The target is an Rrf2 family transcriptional regulator from a Bdellovibrionales bacterium. The binding site is mostly helical, bringing together the start of the chain, helices near its far end and several loops.

The target sequence: MLSSASKYSLIILRYLANSDLDSYHTVSEIAEVTNTPASYLSKLVIKLSRAGVIQSKRGARGGIRLNPDAHNRTLFELCELMKDPVVRRECILREQPCTPINPCEYHGGCAEIEAIRGNLLRFLKESRIDDLKGNNS

The starting design, a 65-residue minibinder with three helices: SKEELRKKIRNYRRIKDAMEQEFYQFFGGDFGSLFNDIFPSELREQFERFFEFLSKRIEELEEKL

A model of the two together, with the target as the first chain:
């Protein structure tokens, strides 16, 4: 359902949302705190920066931070940016797209899978990056 | 026929295995604690109920063999 790209993007953005929004945070700092591969984070930073979700700054005091305008972006938009299978409605068994006209051989089980996917999609569409700011108690 | 029952069991096992892999990629491993904070517990519970449903369905079919 969610790809690694979408999952790590949520982790990065949750960290930034719960940190000092005005400060830049290094990829190394984020990778260490989140236990995430730094090289993979660096690739995602490029995509997120190009999409205007984060701002990046080079140099010794550089790093990344949330774009001030990103608070209203939805989690669904992040999944679209990452070309996530949950957005593209790809078959979980990776055979072929399941449609009402051409159901796959597992059609009886797909109704429950689609219900789970539908709830996930609704959550992603109703949630914003601002909602990643959590209670750390 | 028993051949049809075995095919149904195999198909349900394939679905269960695929969904368990998705669940692990979503809620398990390195992501588990972080994603439990992001996603509603109802979503995880829905996955868990689905696994229980599939397990029961497989057992029912196996009893008919």
């Amino acid at each position: 359902m969610l790809s690694s790209a979408s999952k790590y993007s949520l982790i990065i953005l949750r960290y930034l949302a719960n940190s000092d929004l005005d400060s830049y945070h290094t990829v190394s700092e984020i990778a260490e705190v989140t236990n995430t591969p730094a090289s993979y984070l660096s690739k995602l930073v490029i995509k997120l920066s190009r999409a205007g979700v984060i701002q990046s700054k080079r140099g010794a005091r550089g790093g990344i931070r949330l774009n001030p305008d990103a608070h209203n972006r939805t989690l669904f938009e992040l999944c679209e940016l990452m070309k996530d299978p949950v957005v593209r409605r790809e078959c979980i068994l990776r055979e072929q797209p399941c449609t009402p006209i051409n159901p796959c051989e597992y059609h009886g089980g797909c109704a429950e899978i689609e219900a789970i996917r539908g709830n996930l999609l609704r959550f992603l569409k109703e949630s914003r990056i601002d909602d990643l700011k959590g209670n750390n108690s | 026929s028993k051949e049809e029952l075995r095919k149904k069991i195999r198909n349900y096992r394939r679905i269960k295995d695929a969904m368990e892999q998705e669940f692990y990629q979503f809620f398990g491993g390195d992501f588990g604690s972080l994603f439990n904070d992001i996603f509603p517990s109802e979503l995880r519970e829905q996955f868990e109920r689905f696994f229980e449903f599939l397990s029961k369905r497989i057992e029912e079919l196996e009893e008919k063999l």

Every structure here is computed, and every effect on binding is inferred from those models rather than measured. Each design is made from, and compared with, the best one so far, called the parent.

## Positions 40 and 43

Are P40H and L43N worth making in the binder? Probably not; binding is predicted to fall. The binder's loop residue Pro40 rests on target Phe123, a contact histidine does not keep. On helix 3, Leu43 lies against target Leu120, whereas asparagine hydrogen-bonds to target Asn119 instead. The pose also shifts. Lost hydrophobic packing is a plausible cause, though the mutations cannot be judged separately. The starting design remains the parent.

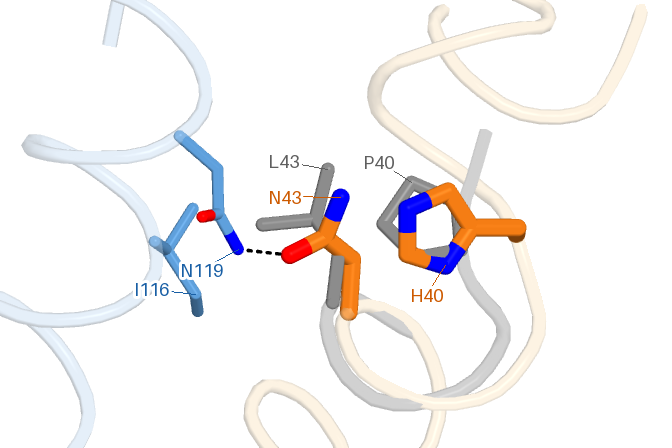
L43N and P40H near target Ile116 and Asn119, with the old binder overlaid on the new pose, old side chains gray, new ones orange and target residues blue. Only one of the repeated predictions is pictured each time, with dashes for its possible hydrogen bonds; the text counts only contacts that most of the models share.

## Position 18

Is A18V positive, negative or null for affinity? Positive, the prediction suggests. Ala18, on the binder's first helix, touches target Ile92. Valine keeps that contact and also reaches target Leu93, so its extra methyl groups probably fit this hydrophobic loop more snugly. Elsewhere, the backbone of binder Leu34 gains a hydrogen bond to target Arg14. A18V is carried forward.

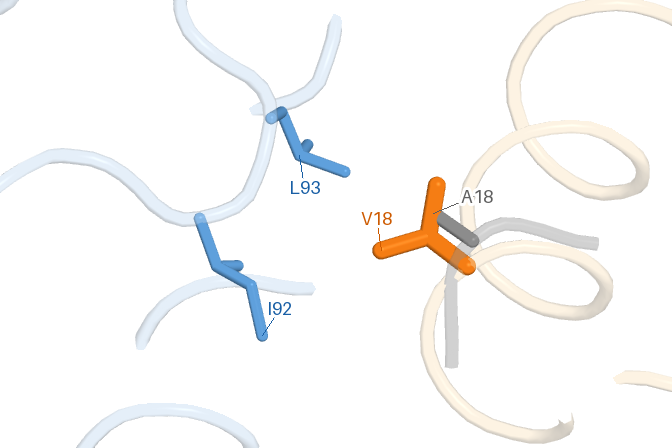
A18V beside target Ile92 and Leu93.

## Positions 18 and 40

Is binding preserved with V18R and P40W? No, it is predicted to drop sharply. In the parent, Val18 meets target Ile92 and Leu93, and Pro40 meets target Phe123. The variant cannot be placed reliably on the target, so its contacts are unknown. A long, charged arginine may suit the hydrophobic loop poorly, and tryptophan may be too bulky. Neither is kept.

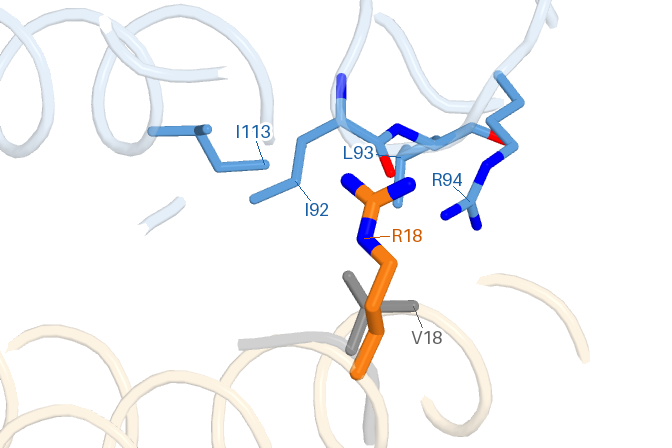
V18R, overlaid on the parent's pose, near target Ile92, Leu93, Arg94 and Ile113.

## Positions 37 and 40

Would D37L with P40M pay off? Probably not; weaker binding is expected. Asp37, on binder helix 2, forms a salt bridge with target Arg14 that leucine cannot make, and methionine gives up the proline's contact with target Phe123. Neither new side chain finds a steady partner, so the added hydrophobic surface seems to go unused. The parent stands.

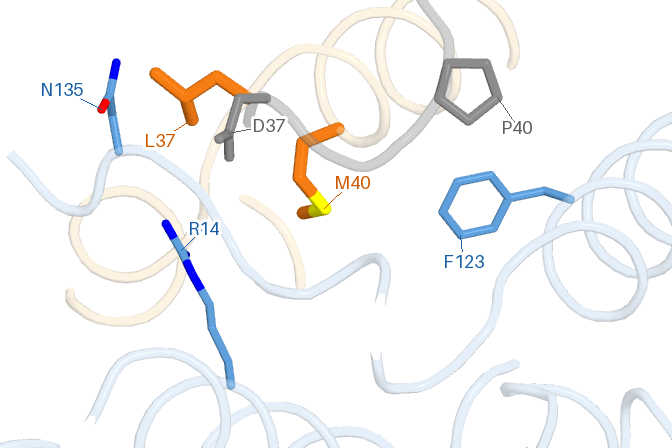
D37L and P40M with target Arg14, Phe123 and Asn135.

## Positions 15 and 37

How do I15W and D37Y rate for affinity? Strongly negative, by prediction. Ile15, on binder helix 1, sits against target Leu93 and Tyr106. Tryptophan keeps Leu93 but trades Tyr106 for target Gly109, Cys110 and Ile113, while binder Val18 loses touch with Leu93. Tyrosine at 37 lies against target Arg14 without the salt bridge. Crowding by the large ring, the lost charge or both could be responsible, and the pair is dropped.

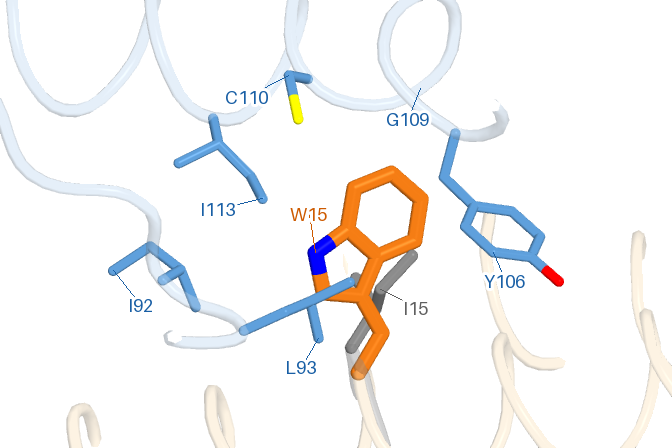
I15W among target Leu93, Tyr106, Gly109, Cys110 and Ile113.

## Positions 39 and 40

Does binding hold up with F39N and P40L? No, the model has it reduced. In the binder's loop, Phe39 touches target Leu2 and Phe123, while asparagine makes no lasting contact. Leucine at 40 still reaches Phe123, as proline does. That points tentatively to the polar residue at 39 as the cost. The parent is unchanged.

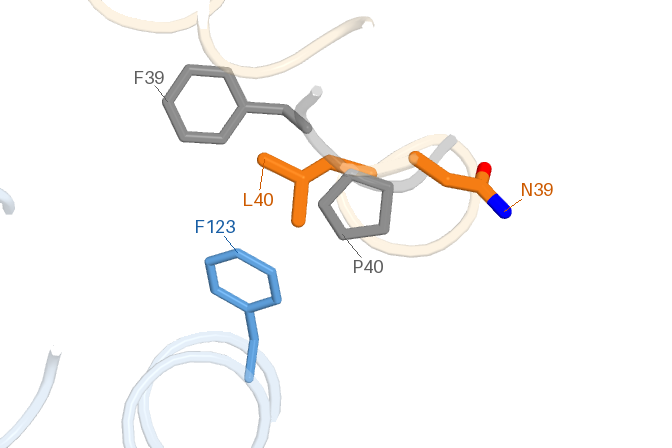
F39N and P40L near target Phe123, with the old binder overlaid on the new pose.

## Position 19

Is M19F worth it? Probably not; a loss of binding is predicted. Met19, on binder helix 1, contacts target Ile113, and phenylalanine adds target Ile92 and Ile116. However, binder Arg14 stops packing against target Tyr106, and binder Leu34 loses its backbone hydrogen bond. A rigid ring may fit less easily than flexible methionine, unsettling other parts of the interface. Met19 stays.

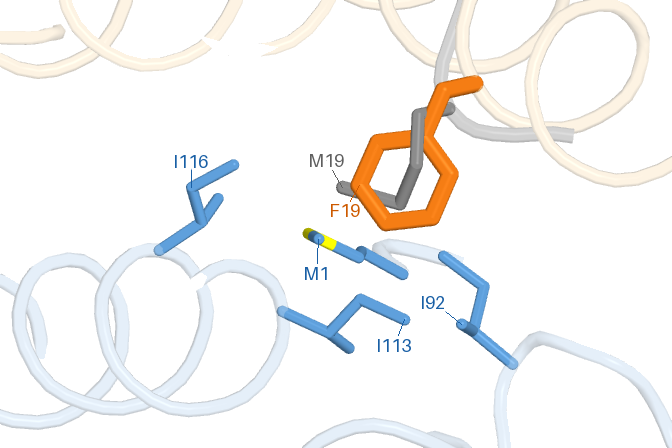
M19F with target Met1, Ile92, Ile113 and Ile116.

## Positions 10 and 14

Are R10E and R14H together positive, negative or null? Most likely positive, with stronger binding predicted. Both lie on binder helix 1, where position 10 has no steady target contact before or after. Histidine at 14 keeps arginine's hydrogen bond to the target's Leu93 backbone and its packing against Tyr106, but loses the salt bridge to target Glu95 and the hydrogen bond to Tyr106. Although binder Phe50 now reaches target Gly109, the contacts do not readily explain the gain. Both mutations join the parent.

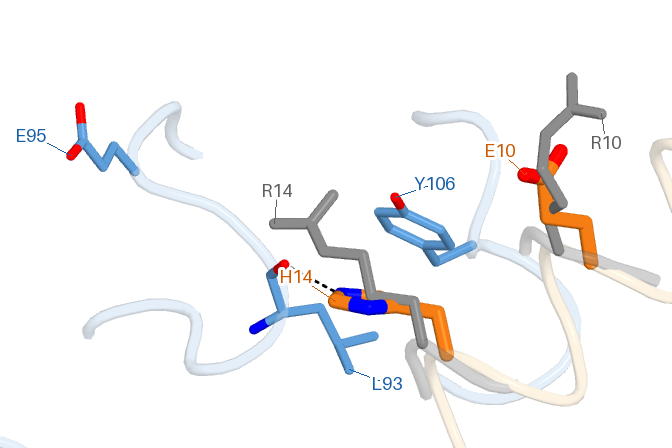
R14H and R10E with target Leu93, Glu95 and Tyr106.

## Position 30

Is binding preserved in the D30Q variant? Yes, it is predicted to be essentially the same. Binder Asp30, on helix 2, hydrogen-bonds to target Asn35, which glutamine only grazes. The bond seems to be worth little, perhaps because water can satisfy these polar groups just as well. The parent keeps Asp30.

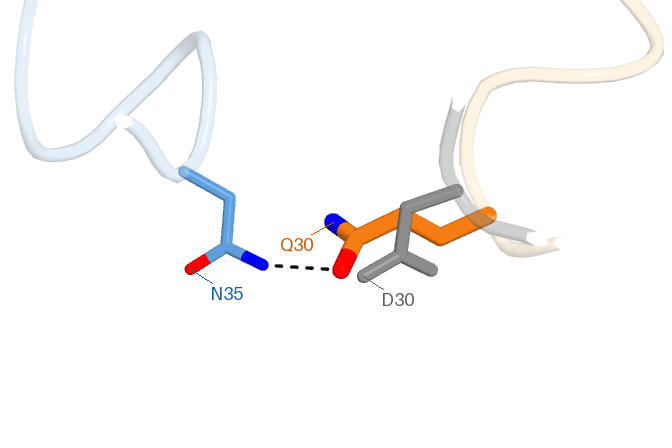
D30Q beside target Asn35.

## Positions 26 and 39

Are F26L and F39I worth adopting? Probably, yes. A gain in binding is predicted. At 26, on binder helix 1, leucine retains target Leu2 and Leu120 but lets go of Met1. In the binder's loop, isoleucine at 39 retains target Phe123 but lets go of Leu2. No new contact explains the result, though smaller hydrophobic side chains may settle more comfortably than the rings. The pair is carried forward, with the credit undivided.

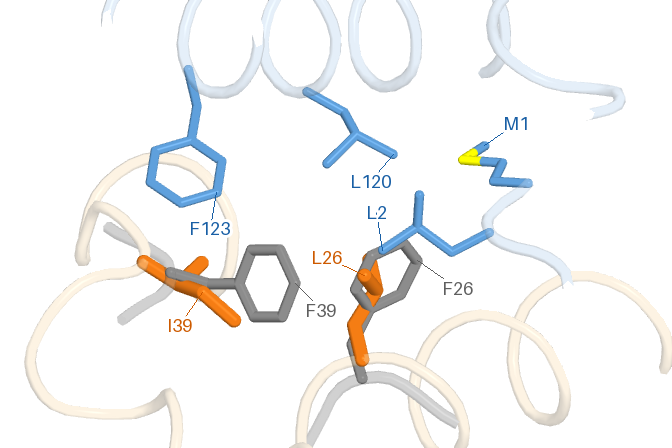
F26L and F39I with target Met1, Leu2, Leu120 and Phe123.

## Positions 35 and 38

What rating do F35D and I38R earn for affinity? Negative, with a large predicted loss. On binder helix 2, Phe35 nestles against target Leu10, Ile11, Arg14 and Leu132, and Ile38 against target Arg14, Phe123 and Leu132. Aspartate holds none of these, and arginine merely brushes target Phe123 and Asp131. Charged groups are costly to bury, which probably makes them a poor match for this largely nonpolar patch. Both are discarded.

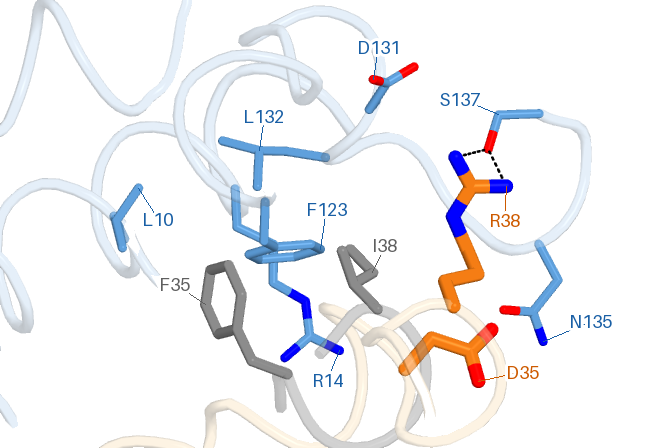
I38R and F35D with target Leu10, Arg14, Phe123, Asp131 and Leu132.

## Position 19 again

Is binding maintained with M19Q? No, it is expected to weaken. In the current parent, Met19 touches target Met1 and Ile113, while glutamine keeps only Ile113. The two side chains are similar in length, so the likely trouble is a polar amide among hydrophobic neighbors. Together with M19F, this suggests the position needs both flexibility and nonpolar character. Methionine is retained.

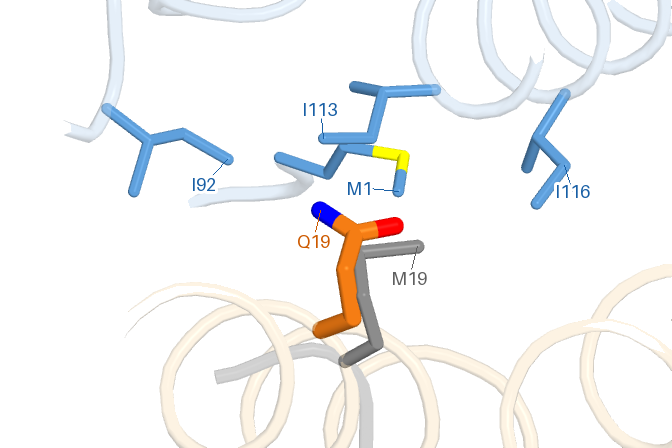
M19Q with target Met1, Ile92, Ile113 and Ile116.

## Positions 30 and 37

Is it worth making D30K and D37S? Not for binding; no change is expected. Binder Asp30 now only skims target Thr34 and Asn35, whereas lysine reaches target Tyr8 and hydrogen-bonds to the Asn35 backbone. Serine at 37 gives up the salt bridge to target Arg14. Either the effects cancel or neither matters much, and the parent stays as it is.

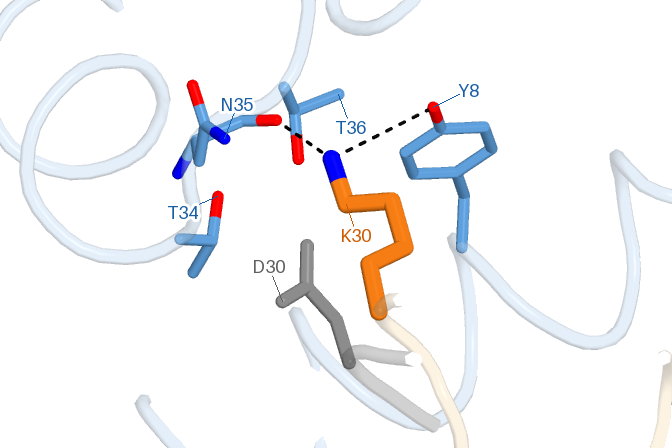
D30K near target Tyr8, Thr34, Asn35 and Thr36.

## Positions 22 and 31

Do E22L and F31N count as positive, negative or null? Negative, going by predicted affinity. Glu22, on binder helix 1, hydrogen-bonds to the backbone of target Met1. Leucine's side chain cannot, and it meets target Leu120 instead. On helix 2, Phe31 covers target Leu2, Lys7, Leu10 and Ile11, while the small, polar asparagine makes only glancing contacts. Either loss could account for the decline, and neither mutation is kept.

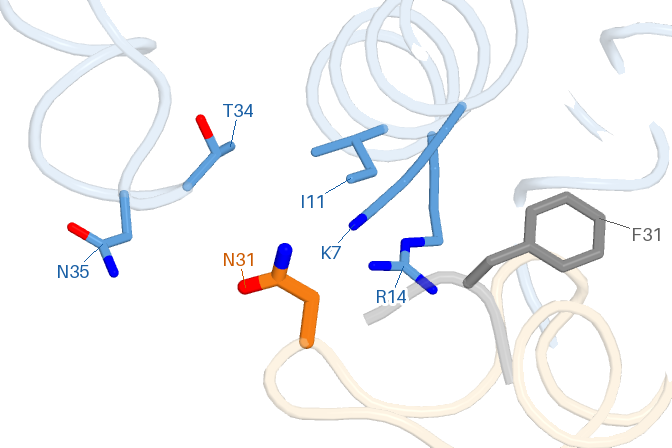
F31N near target Lys7, Ile11, Arg14, Thr34 and Asn35, with the old binder overlaid on the new pose.

## Positions 30 and 33

Is binding preserved with D30K and S33E? Yes, essentially, according to the model. Both sit on binder helix 2. Lysine firms up a faint contact with target Thr34, and position 33 has no steady partner as serine or glutamate. These positions look peripheral enough to accept a change of charge. The parent carries on without them.

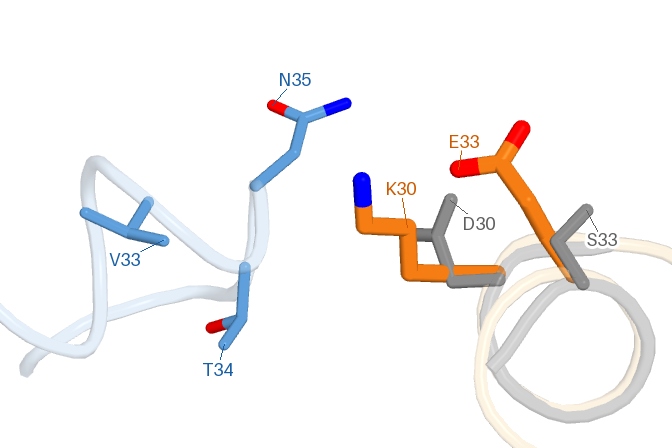
D30K and S33E with target Val33, Thr34 and Asn35.

## Positions 21 and 33

Would Q21R and S33E be worthwhile? Not for binding, which is predicted to stay level. Neither binder position 21, on helix 1, nor position 33 engages the target steadily before or after, so the new charges presumably have little to act on. Neither is adopted.

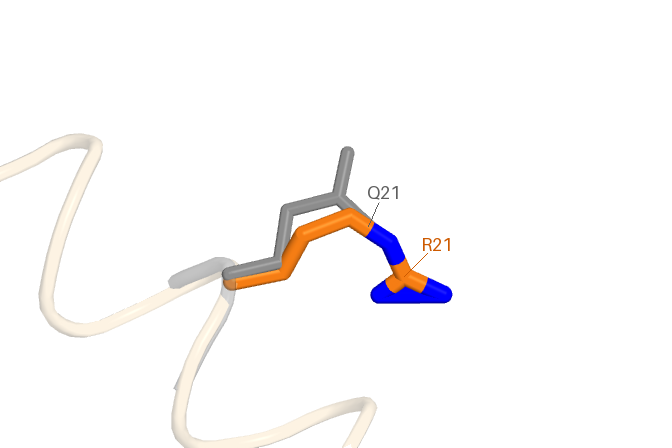
Q21R, with no target residue close enough to be drawn.

## Position 43

Is L43I positive, negative or null for affinity? Null is the prediction. On binder helix 3, isoleucine keeps leucine's contact with target Leu120 and adds Asn119, while binder Phe50 slips away from target Ile116. A hydrophobic side chain of the same size appears to do the same job despite its different branching. Leu43 remains.

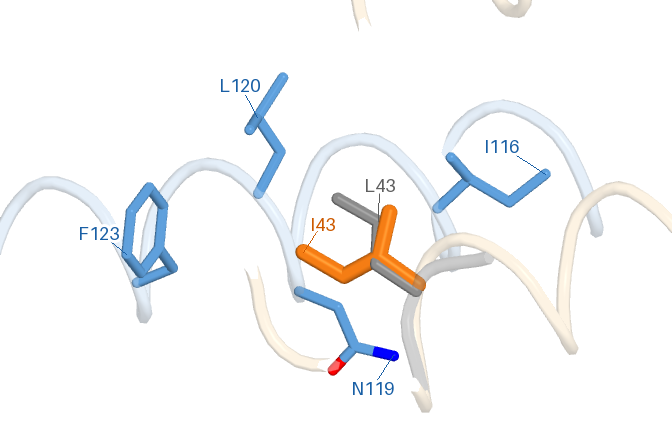
L43I with target Ile116, Asn119, Leu120 and Phe123.

## Positions 25 and 47

Does binding stay intact with Q25R and F47L? No, it is computed to be weaker. Gln25, on binder helix 1, both hydrogen-bonds to and leans on target Lys7; arginine offers only a backbone hydrogen bond. On helix 3, leucine at 47 still meets target Ile116, but binder Ile39 loses target Phe123. Looser packing may be the cause, and either mutation could produce it. The parent is kept.

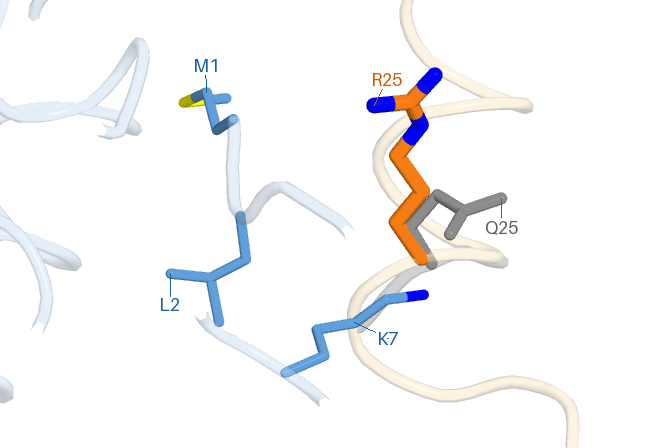
Q25R near target Met1, Leu2 and Lys7.

## Positions 30 and 39

Are D30Y and I39V worth the swap? Not for binding; little change is predicted. Where binder Asp30 hardly engages, tyrosine lies against target Ile11 and Thr34 and hydrogen-bonds to the backbone of target Val33. Valine at 39 keeps isoleucine's contact with target Phe123. As before, extra contacts from position 30 bring no evident benefit, and neither mutation is taken up.

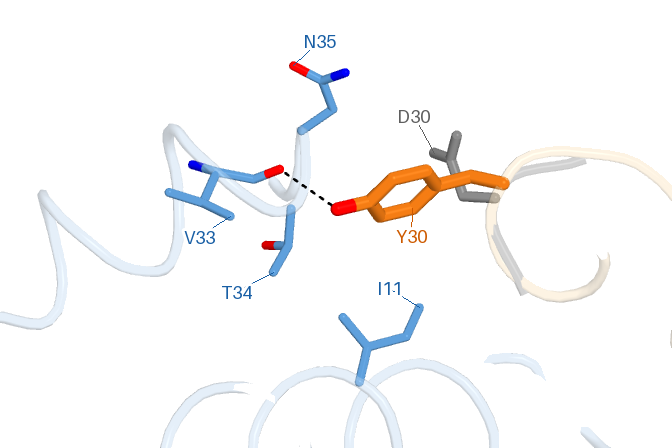
D30Y with target Ile11, Val33, Thr34 and Asn35.

## What this target wants

The best design carries R10E, R14H, A18V, F26L and F39I. It is predicted to bind far better than the starting design, and its interface is modelled with confidence.

Its sequence: SKEELRKKIENYRHIKDVMEQEFYQLFGGDFGSLFNDIIPSELREQFERFFEFLSKRIEELEEKL

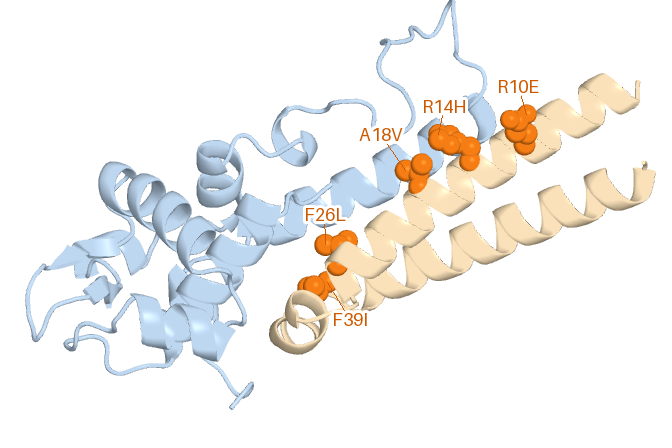
The whole final complex, with the target pale blue, the binder pale orange and side chains that differ from the start as orange spheres.

The predictions favor a broad hydrophobic face with carefully sized side chains. On binder helix 1, that means isoleucine at 15 against target Leu93 and Tyr106, valine at 18 against target Ile92 and Leu93, and methionine at 19 against target Met1 and Ile113. The evidence is cleanest at 18 and 19, which are each tested alone. Leu26 with Ile39, and Glu10 with His14, are favored as pairs.

The binder's Phe31, Phe35 and Ile38 cover the patch around target Leu10, Ile11 and Leu132, and are best left large and nonpolar. Target Phe123 appears well served by a branched hydrophobic residue at 39 and proline at 40, though that proline is never replaced alone. On helix 3, leucine or isoleucine at 43 suits target Leu120, while Phe47 and Phe50 cover target Ile116. Hydrogen bonds from binder His14, Glu22 and Gln25 complement this packing.

The models argue against charged or polar residues within the hydrophobic face, and against extra bulk at binder position 19 and possibly 15. Positions 21, 30 and 33 tolerate the changes tried but offer no predicted gain in binding. Throughout, how well a side chain fits seems to matter more than how many neighbors it touches.